# Editing a nanobody against cytochrome b

The target is cytochrome b from the Rhizobium/Agrobacterium group, possibly a single domain of it.

Target sequence: METVVYGFQISPDFDDEFVFAATQERCQEECVQHRNDILTSSDQYGAHNPLGAMAIYRFTLKSLSTNELLTVLNDEHLDLLKNAVVERKLVAVVAE

Starting nanobody, numbered sequentially like the target: QVQLQESGGGLVQAGGSLRLSCAVSGSISRPVIQDWYRQAPGKQRELVASLLSSDNTGYADSVKGRFTITRDNAKNTVYLQMNSLKPEDTAVYYCHALRYTYRRGRTAENYWGQGTQVTVSS

Every structure and binding outcome here is a computed prediction, not a measurement.

## CDR1 and CDR2 at the target's loops

Following S29->R, the complex is predicted to be about equally stable. In CDR1, serine only grazes the target's E17, while arginine forms a salt bridge with it and reaches the target's H77. The binder's framework loses contacts with the target's Y45, which may cancel the gain. The starting design remains the running best.

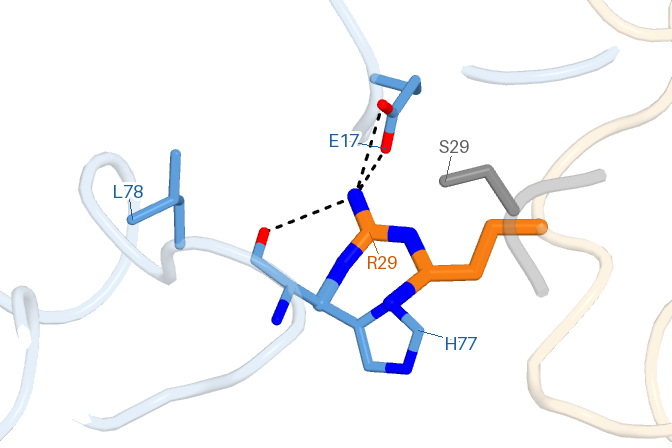
S29->R beside the target's E17, H77 and L78, with the old side chain gray, the new one orange and target residues blue. Only one of the repeated predictions is pictured each time, with dashes for its possible hydrogen bonds; only those that persist from model to model count as bonds in the text.

Introducing D55->S increases the predicted affinity. The CDR2 aspartate has no steady partner, whereas serine hydrogen-bonds to the backbone of the target's L51, as the binder's S53 now does too. A small, neutral hydroxyl probably suits this loop better than a charge that is costly to strip of water. This mutant becomes the running best.

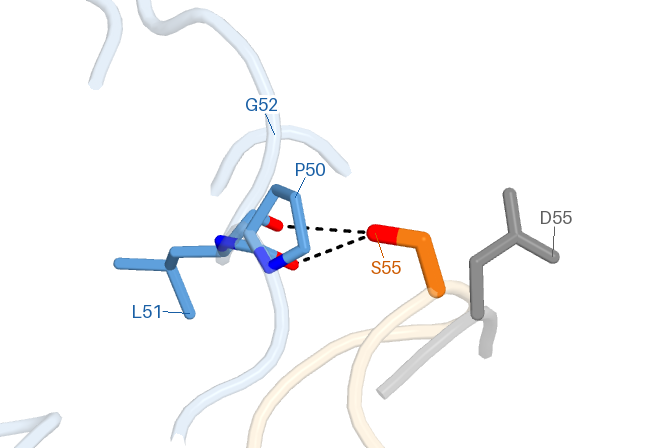
D55->S beside the target's P50, L51 and G52.

## CDR3 and CDR2 around the target's helix

With Y102->F, the modelled association seems to hold. Both CDR3 rings rest against the target's V19, but phenylalanine lacks the hydroxyl that bonds to the target's H34. The binder's R106 picks up H34 instead, perhaps compensating. The edit is not kept.

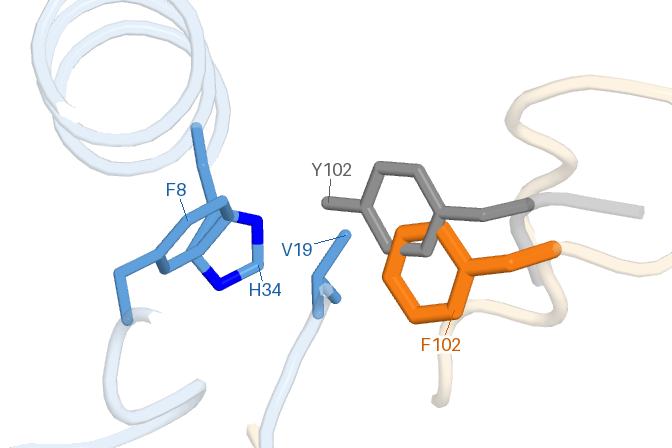
Y102->F with the target's F8, V19 and H34.

Next comes L52->V, which diminishes predicted binding. Leucine in CDR2 touches the target's I38 and L39, while the shorter valine reaches only I38. The binder's S53 also lets go of the target's L51, suggesting that leucine helps seat the whole loop. Leucine stays.

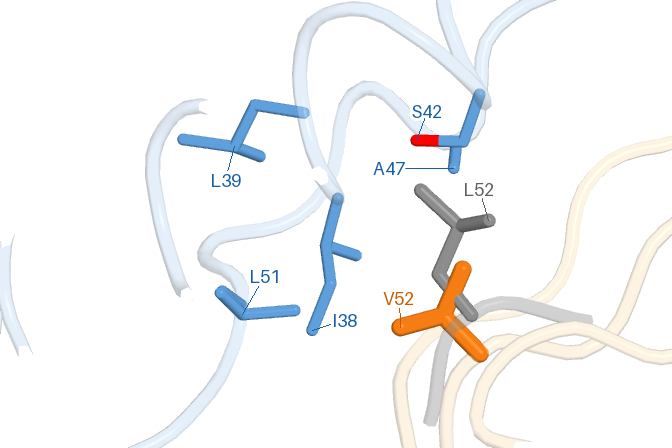
L52->V among the target's I38, L39, S42, A47 and L51.

The R106->Y variant is predicted to engage the target far less strongly than the running best. This CDR3 arginine forms a salt bridge with D37 on the target's helix, which neutral tyrosine cannot do. The mutant yields no reliable model of the complex, so the lost charge is only a likely cause. Arginine stays.

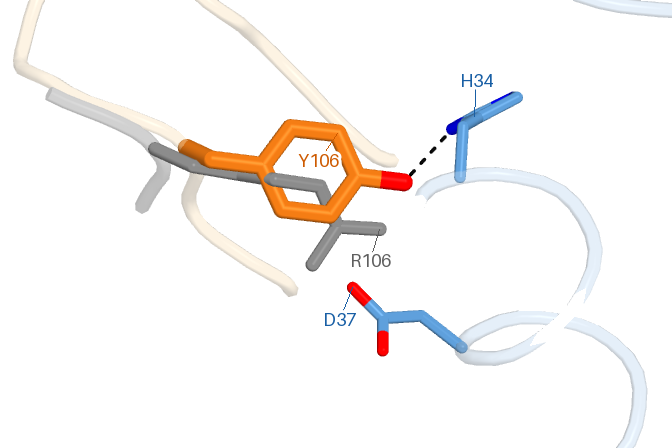
R106->Y near the target's H34 and D37.

Following I28->V/S53->L/S55->D/G58->S, the complex is predicted to be much less stable. The binder's I28 and G58 make only glancing contact beforehand, but S53 and S55 both bond to the target's L51 backbone. No dependable pose emerges, and the mutant is dropped. Restoring the less favored D55 may contribute, though no single edit can be blamed.

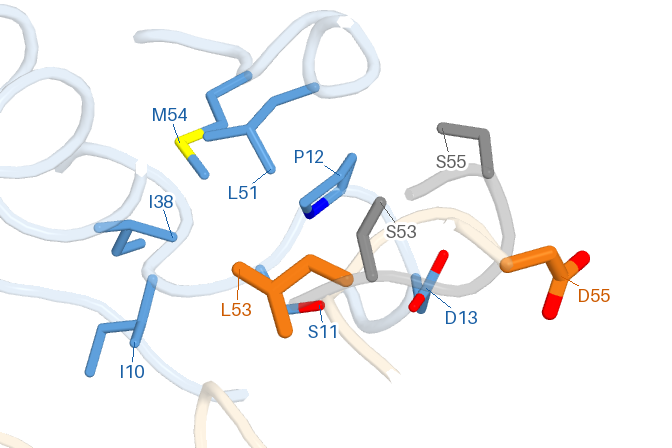
S53->L/S55->D with the target's I10, S11, P12, D13, I38 and L51.

Introducing Y100->F raises the expected affinity. The CDR3 tyrosine lies against the target's H34 and hydrogen-bonds to its S41. Phenylalanine gives up that bond but lies along H34, D37 and I38, so a nonpolar ring appears to fit this helix face better. The binder's framework Y37 also gains a hydrogen bond to the target's D43. This mutant is the new running best.

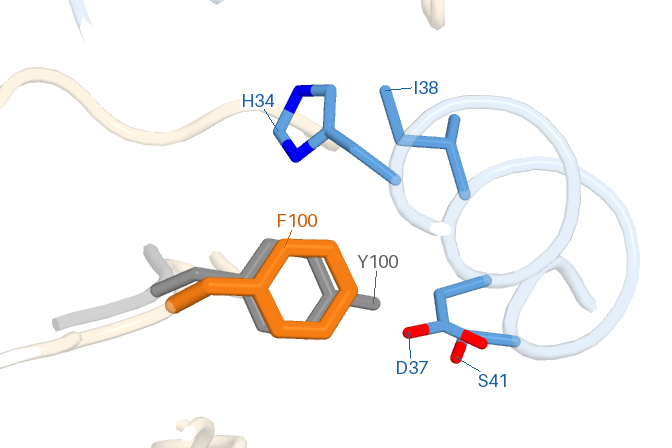
Y100->F against the target's H34, D37, I38 and S41.

With G58->S/L98->I/Y102->F/A108->P, the modelled association seems to improve. In CDR2, S58 hydrogen-bonds to the target's Q44, which glycine only brushes. In CDR3, I98 sits more snugly against the target's S41, and P108 just reaches it. F102 trades a hydrogen bond to the target's H34 for nonpolar contact with I10 and H34, while keeping V19. Y102->F alone was neutral in an earlier background, and the credit here cannot be divided. All four edits enter the running best.

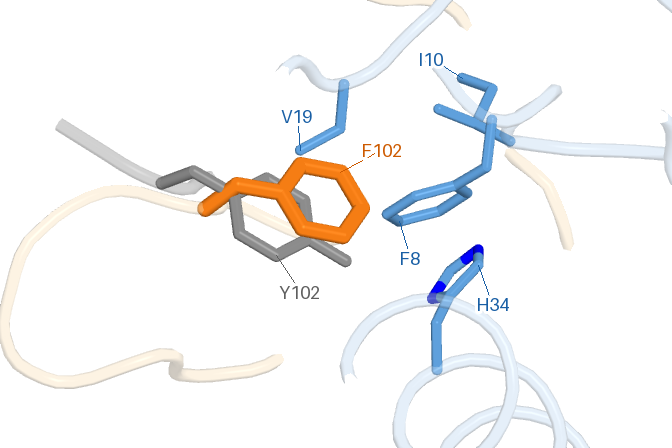
Y102->F with the target's F8, I10, V19 and H34.

## The loops around the target's D13, E17 and L51

Here S29->R is examined in the updated binder, and predicted binding is essentially unaffected. Serine by now hydrogen-bonds to the target's E17. Arginine substitutes a salt bridge and reaches the target's I10 and F18 backbone, but the cost of ordering a long, flexible side chain may offset this. Serine stays.

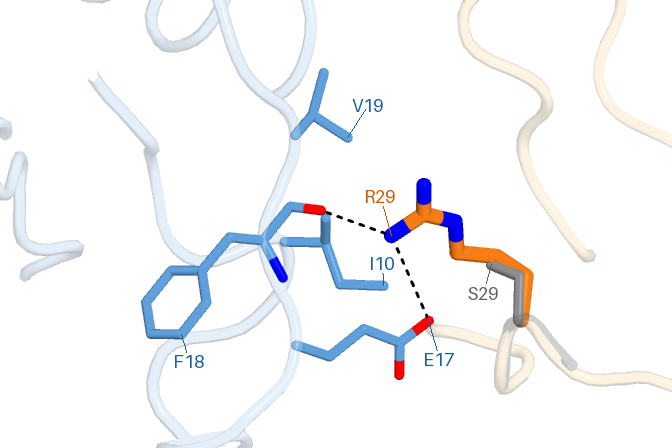
S29->R with the target's I10, E17, F18 and V19.

The S53->E/S55->A/N56->D/S58->G variant is expected to bind far more weakly than the running best. The original CDR2 residues hydrogen-bond to the target's Q44 and its backbone from N49 to L51. The edits remove hydrogen-bond donors and add negative charge near the target's D13. Either could hurt, but no trustworthy structure is available to check. The mutant is discarded.

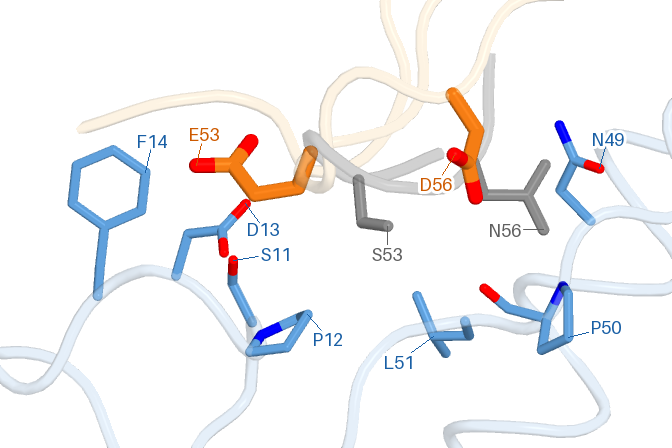
N56->D/S53->E near the target's S11 to F14 and N49 to L51.

Following S53->H, the computed complex is far less stable. Histidine keeps serine's contact with the target's P12 and a bond to its L51 backbone, and adds contact with D13. However, the binder's S55 loses its bonds to the target's P50 and L51, and N56 slips off L51. The larger ring probably displaces its neighbors, so a residue can gain contacts while its loop loses out. Serine stays.

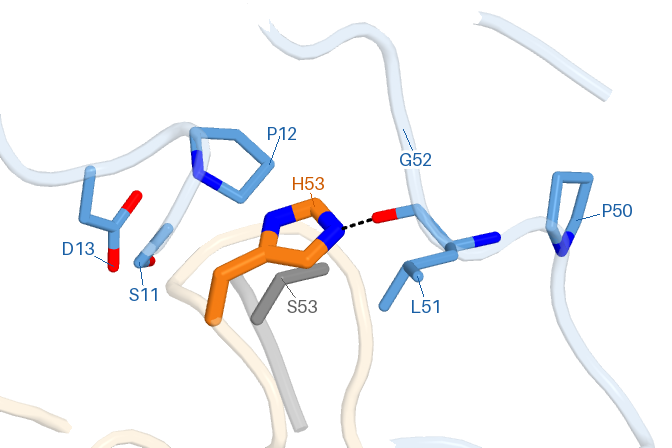
S53->H with the target's S11, P12, D13, P50, L51 and G52.

## Across the three CDRs

Introducing V32->K/S50->I/S55->I/R106->V sharply decreases the predicted affinity. K32 in CDR1 keeps the target's I10 but loses I38, bringing charge to a nonpolar patch. I50 shifts from the target's Q44 to Y45, and I55 loses serine's backbone bonds. V106 gives up arginine's salt bridges, which by now involve the target's E30 as well as D37. Any of these could contribute, and none is kept.

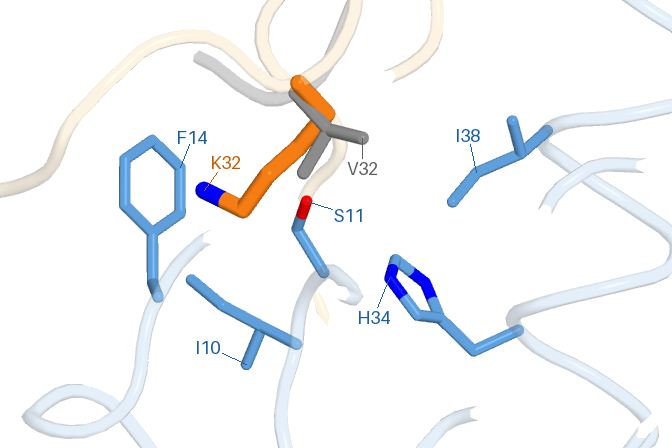
V32->K with the target's I10, S11, F14, H34 and I38.

With I28->V/L52->I/S53->V/R106->Y, the modelled association seems to deteriorate greatly. V28 remains peripheral, and I52 keeps leucine's partners. V53 and its neighbor S55 lose their bonds to the target's L51 backbone, while Y106 merely skims the target's D37. R106->Y was strongly disfavored alone, making it a likely contributor. The running best stands.

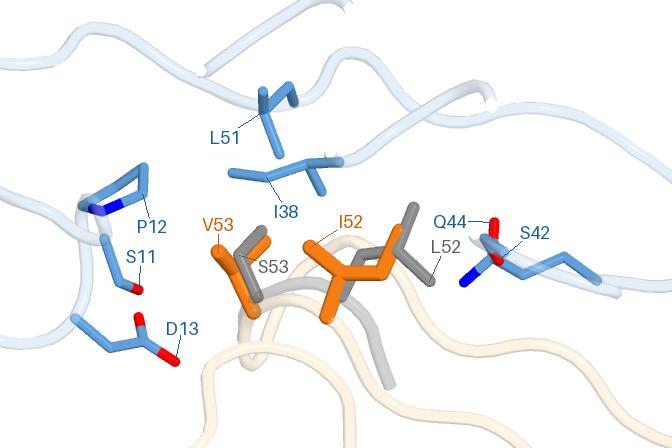
L52->I/S53->V with the target's S11, P12, D13, I38, S42, Q44 and L51.

Next is S29->W/R30->T/S55->R/Y59->R, which greatly diminishes predicted binding. In CDR1, W29 loses the hydrogen bond to the target's E17. T30 still touches the target's F14 and bonds to E17, but lacks arginine's salt bridges to D16 and E17. R55 only skirts the loop that serine bonds to, and position 59 stays marginal. Losses in both CDRs plausibly add up, and the edits are dropped.

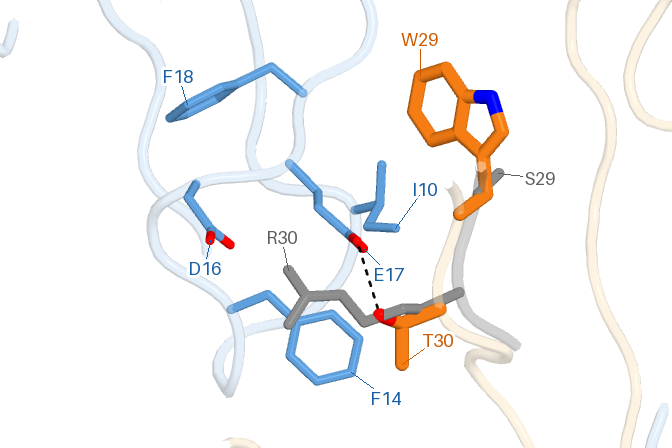
R30->T/S29->W with the target's I10, F14, D16, E17 and F18.

The S29->V/R30->H/S55->R/F102->H variant is predicted to engage the target much less strongly than the running best. V29 cannot replace serine's bond to the target's E17. H30 keeps the target's F14 and E17, but without salt bridges. R55 finds no steady partner, and the more polar H102 retains only the target's V19. The effects cannot be separated, and nothing is carried forward.

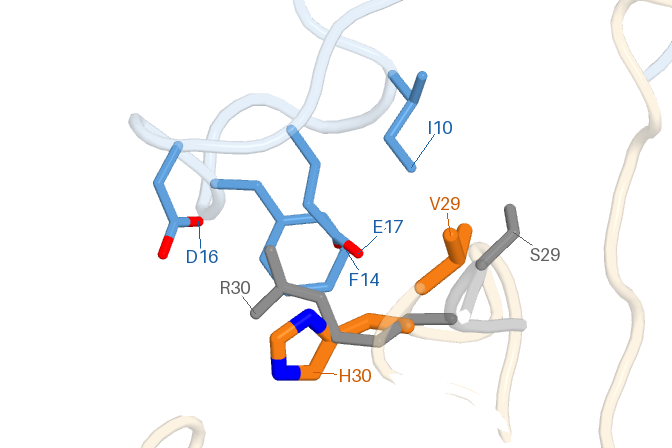
R30->H/S29->V with the target's I10, F14, D16 and E17.

Following S54->K, the complex is expected to be about as stable as before. This CDR2 serine bonds to the target's D13 through both backbone and side chain. Lysine keeps the backbone bond and forms no salt bridge, suggesting that the serine hydroxyl is dispensable. The running best is unchanged.

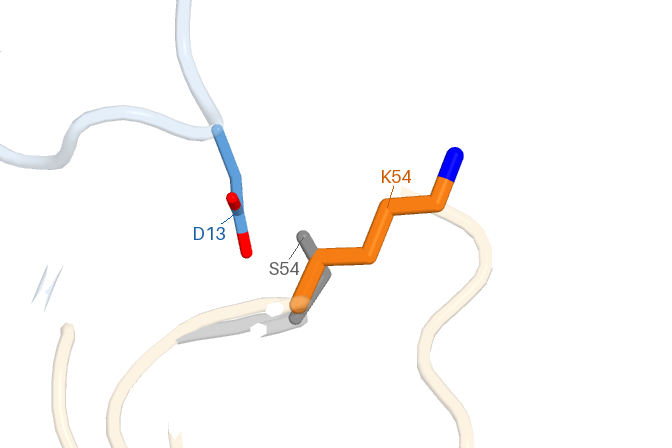
S54->K beside the target's D13.

Introducing R30->D/I33->V/S54->I/S55->G greatly lowers the predicted affinity. Aspartate reverses the charge facing the target's D16 and E17, and valine shortens a side chain touching its I38 and S41. The CDR2 edits remove hydroxyls that bond to the target's D13, P50 and L51. Repulsion is a plausible cause, but the complex cannot be modelled with confidence. The mutant is set aside.

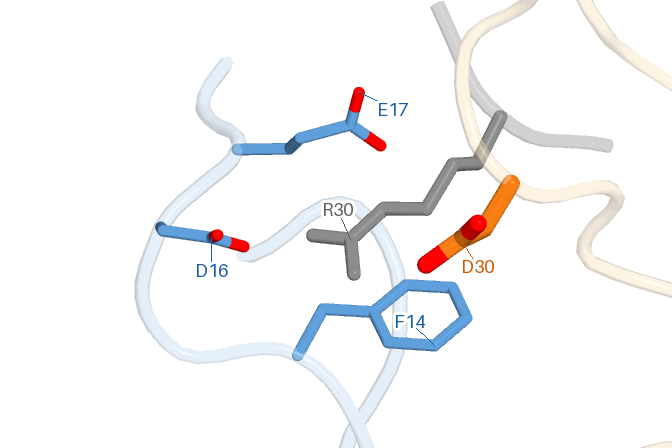
R30->D near the target's F14, D16 and E17.

## What this target wants from a binder

The best design overall carries D55->S/G58->S/L98->I/Y100->F/Y102->F/A108->P. It is predicted to bind far better than the start, with moderate confidence in the modelled interface.

Final sequence: QVQLQESGGGLVQAGGSLRLSCAVSGSISRPVIQDWYRQAPGKQRELVASLLSSSNTSYADSVKGRFTITRDNAKNTVYLQMNSLKPEDTAVYYCHAIRFTFRRGRTPENYWGQGTQVTVSS

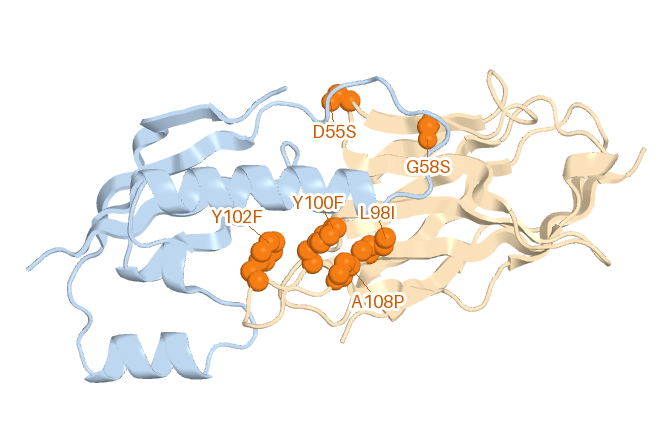
The final complex, with the target pale blue, the binder pale orange and side chains that differ from the start as orange spheres.

The predictions favor a nonpolar center, with the binder's V32, I33, L52, F100 and F102 covering the target's I10, V19, H34 and I38. Phenylalanine is preferred to tyrosine at 100, and leucine to valine at 52.

Around that center, they favor arginine facing acidic groups. The binder's R106 pairs with the target's E30 and D37, and R30 with D16 and E17, although R30 is only ever changed alongside other residues. The unedited framework R71 pairs with the target's D13. Extra positive charge at binder positions 29 or 54 brings no predicted gain.

In CDR2, they favor small, neutral hydrogen-bonding residues, with S53, S55, N56 and S58 meeting the target's Q44 and its backbone from N49 to L51. They argue against bulk at 53, aspartate at 55 and giving up the arginine at 106.